The target is a DUF861 domain-containing protein from Alphaproteobacteria: MTSRTILHQTDITNAPLIPAGQRKGRGAGDPQLRVMPIDTGSSGRIGLWECAPGGWPVIDRIDTEVCYTLSGRATLTDQDSGWAVEVAQGDLVILSVGWTCRWDVISPVTNIYVIF

The starting binder is a nanobody of 125 residues: DVQLVESGGGSVQAGGSLRLSCAASGKILSKLALGWFRQAPGKEREGVAAGSGDGDWAYYADSVKGRFTVSLDNAENTVYLQMNSLKPEDTALYYCAAAPDPLYFVRFRRFVAYWGQGTQVTVSS

Structure prediction before any mutation:
């Protein structure tokens, strides 16, 4: 029997997010993370994450993360230039290897993530 | 490859404290998540506490929040677990672990890349 994973809309809406610690914002709050990682049968990193309002730095990423925003609002600010972009429902953002930026979650964000 | 060697286990009365250490050898692990699992007799191995090498993430199991603190010393390639206000239910074999993703301390422990041999912690009432 071949296996496959399908998450329908109701599976995503009712996803059993579990506590996954917190980001360390160094005075900008330590926003709580909740996640539903999806078992792919390998070390692939796919799932949902939810983050409470707050901010944290991302320094010199070692991997690529693709986030599709299901709900909420956040700002991503490039550390070097100061350019900022808002990420909201329906947006897809790619956090590339080597990028240094800052997340600031404005309203609770739920994302689908893929990390590779 | 990375090798992890735990130390600091032992016996203590309830309410006491212990500090576990885990020395990592091999490649520098500043971008890996490092942390601790534990396994009590007859129970599944569970994640206890973990932190990222960058310091931008920390995880604690609900049962240890406020009592345990994980910290990393990148200069010494060492992760610590400070365990305060110990309870008999904290009795377990404690394993140091390293993983490329901090989420592996929350779920999917089978993808943890490196394990130590374990150090016993026994808390008597």
């Amino acid at each position: 029997m071949t296996s496959r994973t399908i998450l329908h809309q109701t599976d995503i809406t009712n996803a059993p997010l579990i506590p996954a610690g917190q980001r360390k914002g160094r005075g900008a709050g330590d926003p709580q993370l909740r996640v539903m990682p999806i078992d792919t049968g390998s070390s692939g990193r796919i799932g949902l994450w939810e983050c409470a309002p707050g901010g944290w730095p991302v320094i010199d990423r070692i991997d690529t993360e693709v986030c599709y925003t299901l709900s909420g609002r956040a700002t991503l600010t490039d550390q070097d230039s100061g350019w900022a972009v808002e990420v909201a429902q329906g947006d897809l953002v790619i956090l590339s290897v080597g990028w240094t930026c800052r997340w600031d979650v404005i309203s609770p964000v739920t994302n689908i993530y893929v990390i590779f | 490859d990375v090798q992890l060697v735990e130390s600091g286990g032992g016996s203590v009365q309830a309410g006491g404290s212990l500090r576990l250490s885990c020395a990592a050898s091999g490649k520098i692990l500043s971008k890996l998540a490092l942390g601790w699992f534990r396994q009590a007799p007859g129970k599944e191995r569970e994640g206890v506490a973990a932190g990222s090498g960058d310091g931008d993430w920390a995880y604690y199991a609900d049962s240890v929040k406020g009592r345990f603190t994980v910290s990393l010393d990148n200069a010494e390639n060492t992760v610590y677990l400070q365990m305060n206000s110990l309870k008999p239910e904290d009795t377990a074999l404690y394993y140091c672990a390293a993983a490329p993703d901090p989420l592996y301390f929350v779920r999917f422990r089978r993808f943890v890349a490196y394990w130590g041999q374990g150090t016993q912690v026994t808390v008597s009432s």

Numbering runs sequentially along each chain, without an antibody scheme. The binder's CDR2 loop lies along target residues A20 to K24, while CDR1 reaches target I62. CDR3 covers a hydrophobic patch formed by target V35, P37 and Y113, along with the polar stretch from target D39 to R45.

Nothing here is measured in a lab: every structure and every outcome is a computer prediction. Each variant is built on the best design so far and compared with it, and only improvements are carried forward.

## Variant 1: D101F/L103F

If we swap in D101F/L103F, is the binder predicted to hold onto the target any differently?

Result: Yes, it is predicted to lose much of its hold. In CDR3, binder D101 forms a salt bridge with target R45, and binder L103 rests against target V35 and Y113. With two phenylalanines, the binder cannot be placed reliably. Lost charge and added bulk are both plausible causes, and this variant cannot separate them.

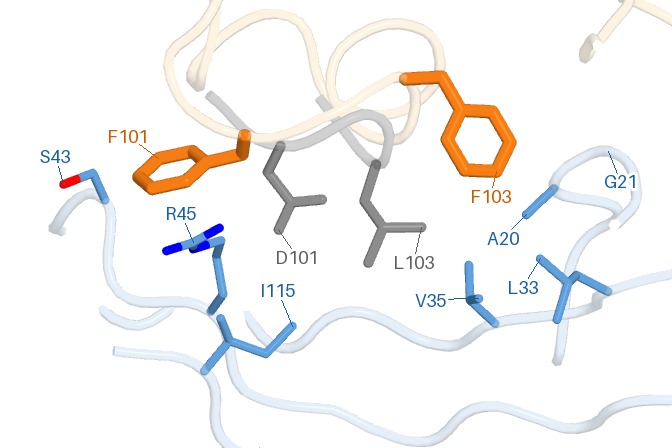
D101F/L103F is overlaid on the earlier pose near target V35, R45 and I115, with old side chains gray, new ones orange and target residues blue. Here and below, any dashes link polar atoms that lie close in one sampled model; some don't hold up in repeat predictions, and the text doesn't count them.

## Variant 2: Y59G

Is predicted binding impaired by Y59G?

Result: Yes, it is predicted to be impaired. The ring of binder Y59, in CDR2, lies over target A20 and G21, small residues that leave the backbone accessible. Glycine has no side chain to cover them, which may be why no dependable complex emerges.

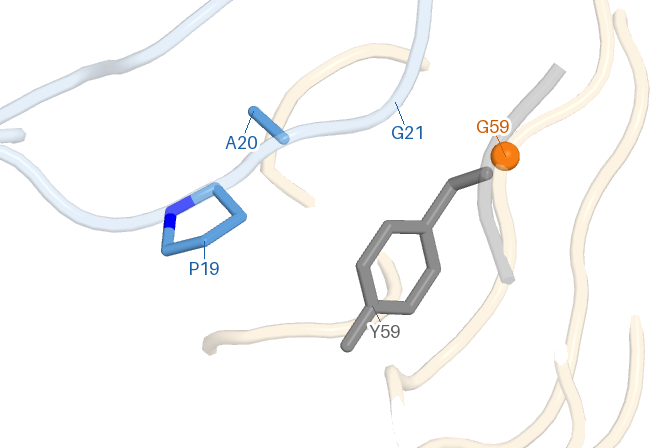
Y59G is overlaid on the earlier pose beside target P19, A20 and G21.

## Variant 3: D56E

Does D56E enhance predicted binding to the target?

Result: No, it reduces predicted binding. Binder D56, in CDR2, shares a backbone hydrogen bond with target K24. Glutamate keeps the charge and adds just one carbon, yet the binder's placement becomes uncertain. A backbone contact alone does not explain this sensitivity.

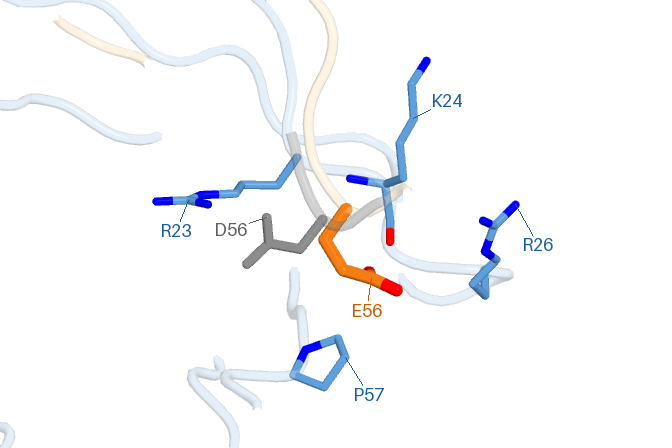
D56E appears with target R23, K24, R26 and P57.

## Variant 4: F108H

With F108H swapped in, does the modelled grip change?

Result: Yes, the modelled grip weakens. Binder F108, in CDR3, lies against target P37, I38 and D39, whereas the histidine variant has no clear docking position. The smaller, more polar ring probably suits the nonpolar surface around target P37 less well.

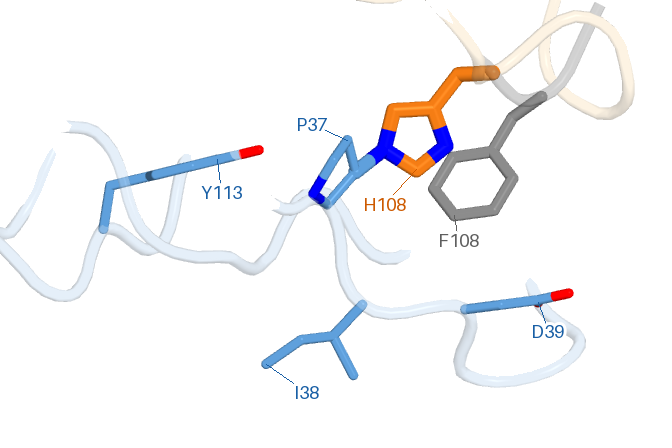
F108H appears with target P37, I38, D39 and Y113.

## Variant 5: A58I

Is predicted binding impaired by A58I?

Result: Not at all; it is predicted to be enhanced. This CDR2 position keeps its backbone hydrogen bond with target Q22, and isoleucine also reaches target K24, whose long carbon chain can suit a hydrophobic neighbor. Nearby, binder W57 gains contact with target R23 and L33, and the backbone of binder D54 bonds to target R26. The whole loop seems better seated, and we carry A58I forward.

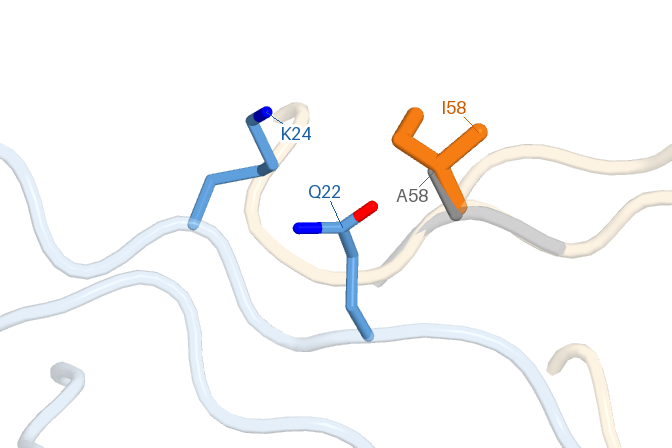
A58I is shown beside target Q22 and K24.

## Variant 6: L32Y

Is L32Y expected to enhance binding?

Result: No, it is expected to reduce binding. Binder L32, in CDR1, only grazes target I62, and tyrosine finds no lasting partner. Binder K31 loses its salt bridge with target D60, and binder K31 and P100 both leave target I62. The larger ring may disturb these neighbors, outweighing some new CDR3 contacts.

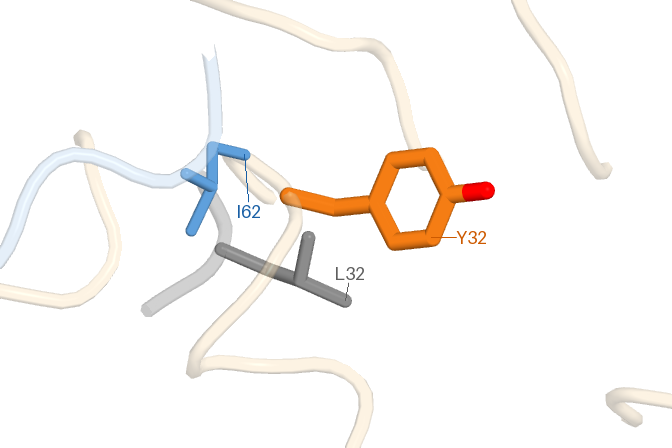
L32Y is shown near target I62.

## Variant 7: I58L

If we swap in I58L, does the predicted hold differ?

Result: Not really; it is predicted to be about the same. Leucine keeps both the backbone bond with target Q22 and the contact with target K24. Either aliphatic shape appears to serve, and binder I58 stays.

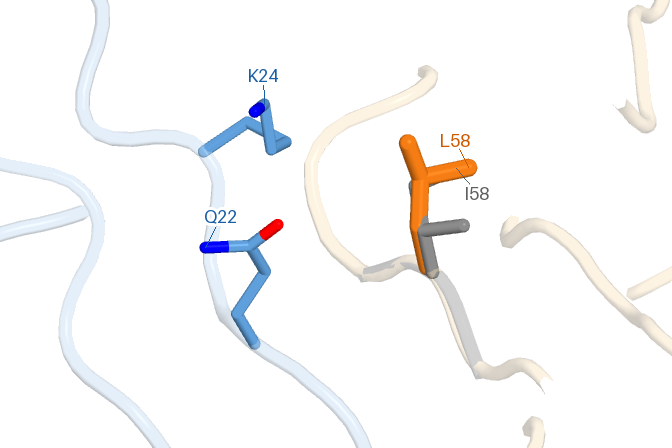
I58L appears with target Q22 and K24.

## Variant 8: R110Y

Is computed binding impaired by R110Y?

Result: Yes, computed binding is severely impaired. Binder R110, in CDR3, makes a salt bridge with target D39. Tyrosine cannot supply that positive charge, a likely reason why the variant has no convincing position on the target.

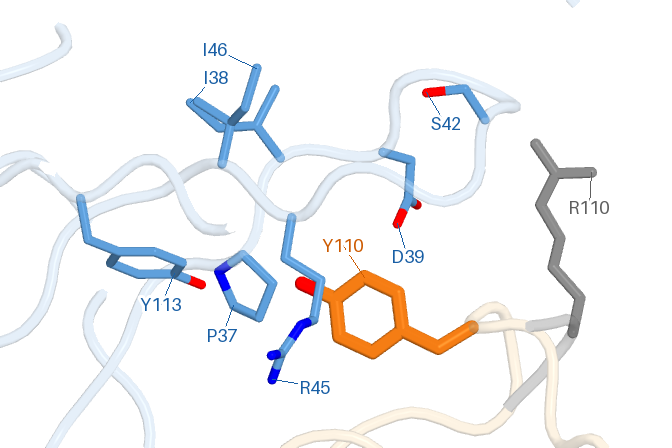
R110Y is shown among target residues including D39, S42 and R45.

## Variant 9: Y59E

Does Y59E enhance modelled binding?

Result: No, it greatly reduces modelled binding. A flexible acid replaces the ring covering target A20 and G21, and the complex becomes uncertain. Neither target residue offers a complementary charge. Together with Y59G, this suggests that the ring's broad face matters.

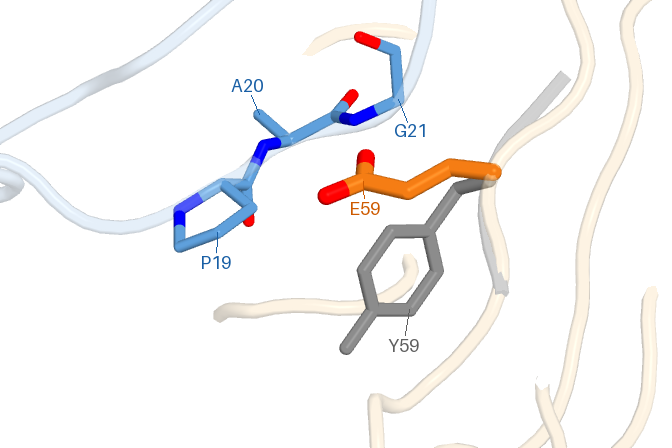
Y59E is overlaid on the earlier pose near target P19, A20 and G21.

## Variant 10: L103F

If we swap in L103F alone, should we expect a different hold?

Result: Yes, the binder is expected to lose hold. Binder L103 fits against target V35 and Y113, while the phenylalanine variant cannot be placed with confidence. Both side chains are hydrophobic, so size or shape is the likelier problem.

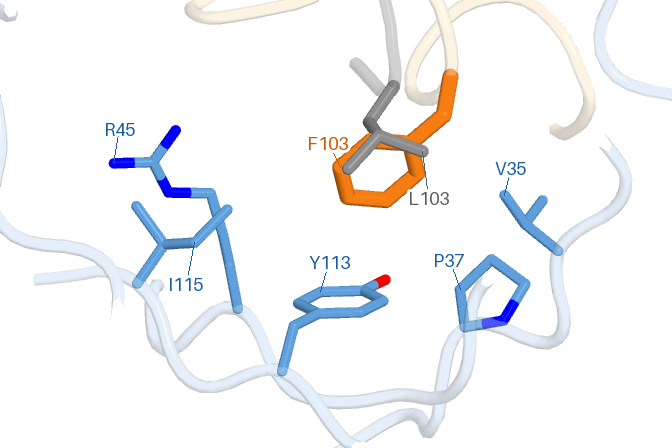
L103F appears with target V35, P37, Y113 and I115.

## Variant 11: P100R/R107A

Is predicted binding impaired by P100R/R107A?

Result: Not at all; predicted binding is enhanced. In CDR3, binder R100 keeps proline's contact with target I62 and adds a hydrogen bond to its backbone, despite lying near the like charge of target R45. Binder A107 still touches target P37, so that contact needs no long side chain. Either substitution could be responsible, and both are carried forward.

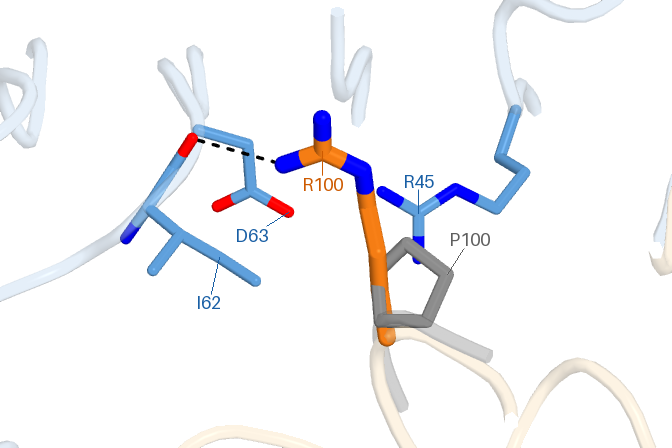
P100R is shown with target R45, I62 and D63.

## Variant 12: Y104D

Does Y104D enhance computed binding?

Result: Yes, it enhances computed binding. Binder Y104, in CDR3, leans on target R45 and hydrogen bonds to it, while aspartate forms a salt bridge instead. Binder F108 also gains contact with target D39 and Y113. The charge pairing plausibly outweighs packing lost elsewhere, including that of binder I58 against target K24. We carry Y104D forward.

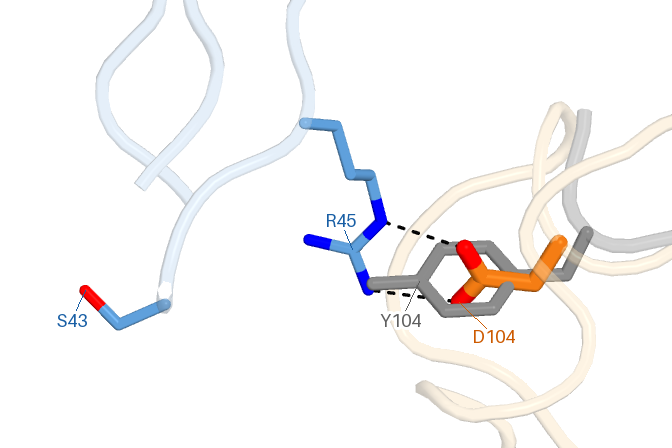
Y104D appears beside target S43 and R45.

## Variant 13: D101F

With D101F swapped in alone, does the predicted grip change?

Result: Yes, the predicted grip is far weaker. Binder D101 now touches target R45 without a salt bridge and sits near the like charge of target D63. Phenylalanine would remove that repulsion, yet it yields no trustworthy complex. A large nonpolar ring probably fits poorly among these charges.

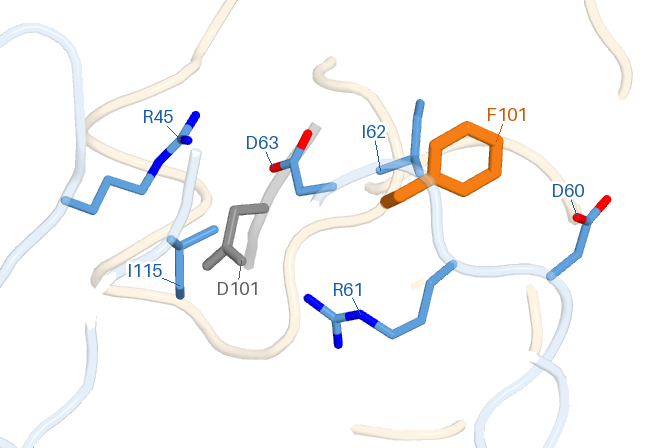
D101F is overlaid on the earlier pose near target R45, I62 and D63.

## Variant 14: F111K

Is modelled binding impaired by F111K?

Result: Yes, modelled binding is impaired. Binder F111, in CDR3, covers target S43, G44 and R45. Lysine still touches target R45 and bonds to the backbone of target S42 and S43, but binder F108 and R110 lose some packing. The new hydrogen bonds apparently cannot replace the ring.

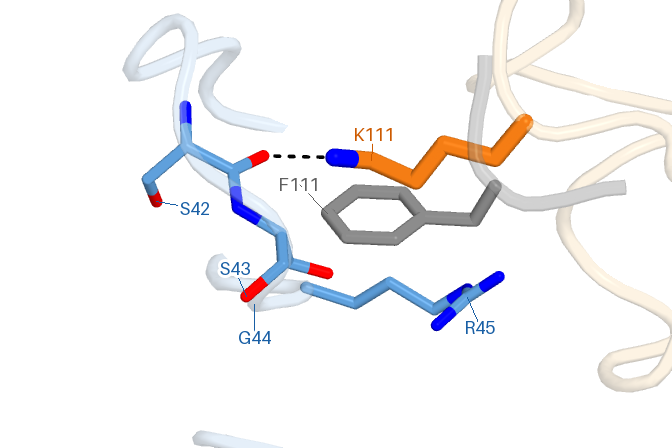
F111K is shown along target S42, S43, G44 and R45.

## Variant 15: D56S

Is D56S predicted to enhance binding?

Result: No, it is predicted to reduce binding sharply. Serine keeps the backbone bond with target K24 but loses aspartate's contact with target P57. The binder shifts, and its W57 and Y59 lose contacts with target A20. Since glutamate also fares worse, aspartate's length and charge together may help position CDR2.

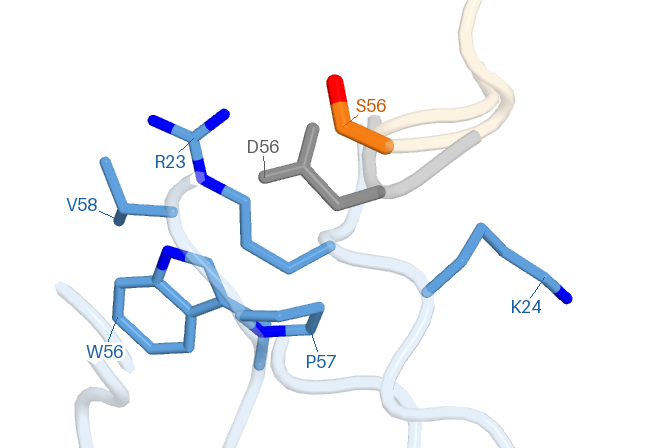
D56S appears with target R23, K24 and P57.

## Variant 16: I58T/D104Q

If we swap in I58T/D104Q, is the computed hold any different?

Result: Yes, the computed hold is much weaker. Binder T58 keeps the backbone bond with target Q22 and touches target K24. Binder Q104 still meets target R45 but cannot form a salt bridge. Although binder D101 takes over that bridge, binder F108 leaves target R45 and Y113. The lost charge is a reasonable suspect, but neither substitution is tested alone.

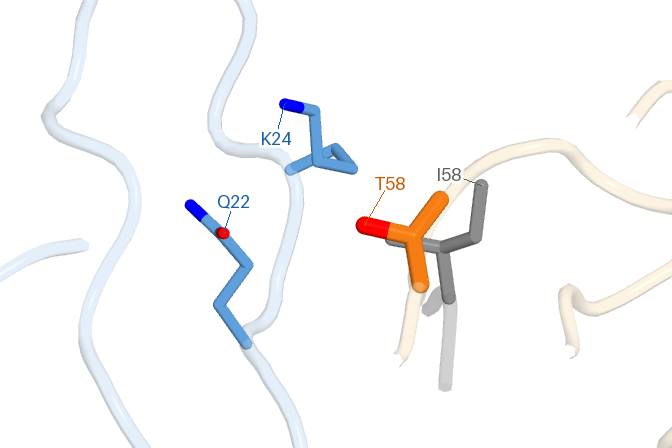
I58T is shown beside target Q22 and K24.

## Variant 17: G55D/F111G

Is predicted binding impaired by G55D/F111G?

Result: Yes, it is predicted to be impaired. In CDR2, binder G55 only brushes target K24, whereas aspartate makes a salt bridge and a backbone hydrogen bond with target R23. Meanwhile, binder G111 gives up the ring's coverage of target S43 to R45, leaving just a faint touch on the arginine. That loss may outweigh the gain, consistent with F111K, though the two effects are not separated.

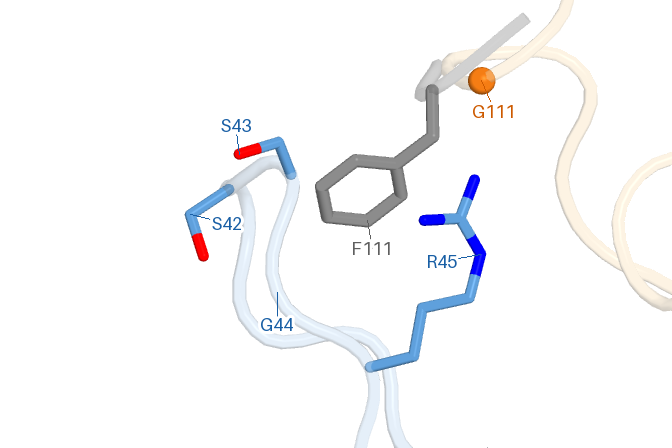
F111G appears with target S42, S43, G44 and R45.

## Variant 18: Y59S

Does Y59S enhance modelled binding?

Result: No, modelled binding falls steeply. Serine has a hydroxyl but lacks the ring that rests on target A20 and G21, and the binder's position is again unresolved. As with glycine and glutamate, lost packing is the simplest reading.

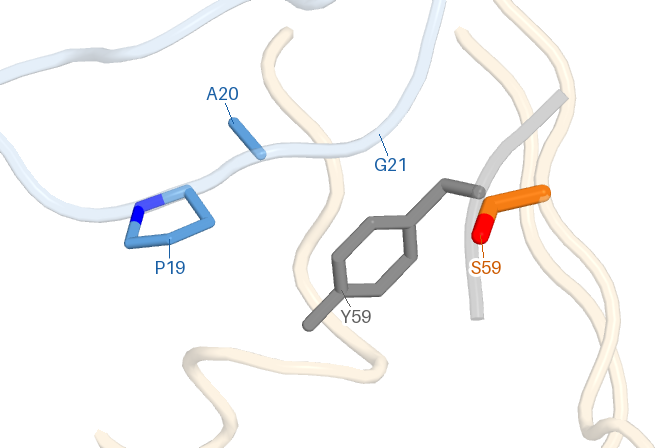
Y59S is overlaid on the earlier pose beside target P19, A20 and G21.

## What the target wants

The best design overall carries A58I/P100R/Y104D/R107A: DVQLVESGGGSVQAGGSLRLSCAASGKILSKLALGWFRQAPGKEREGVAAGSGDGDWIYYADSVKGRFTVSLDNAENTVYLQMNSLKPEDTALYYCAAARDPLDFVAFRRFVAYWGQGTQVTVSS

It is predicted to bind far better than the starting design, although confidence in its modelled interface is only moderate.

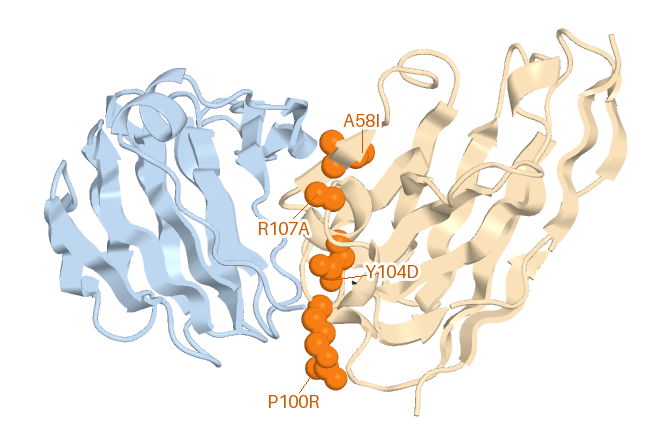
The whole final complex shows the target in pale blue and the binder in pale orange, with the A58I/P100R/Y104D/R107A side chains as orange spheres.

Along target A20 to K24, the predictions favor a CDR2 that pairs backbone to backbone, with aspartate at binder position 56, isoleucine or leucine at 58, and tyrosine at 59. In CDR3, they favor complementary charges: binder D104 for target R45, and binder R110 for target D39. Around these pairs they favor well-fitted hydrophobic side chains, with binder L103 against target V35 and Y113, binder F108 over target P37, and binder F111 across target S43 to R45. Binder R100 and A107 are favored together, their separate contributions unknown.

On the binder, the predictions argue against aromatic bulk at 32, 101 or 103, against trading the rings at 59, 108 or 111 for smaller or more polar groups, and against giving up D56 or R110. They also suggest judging each new polar contact by the packing it costs, since an added hydrogen bond or salt bridge does not always bring stronger predicted binding.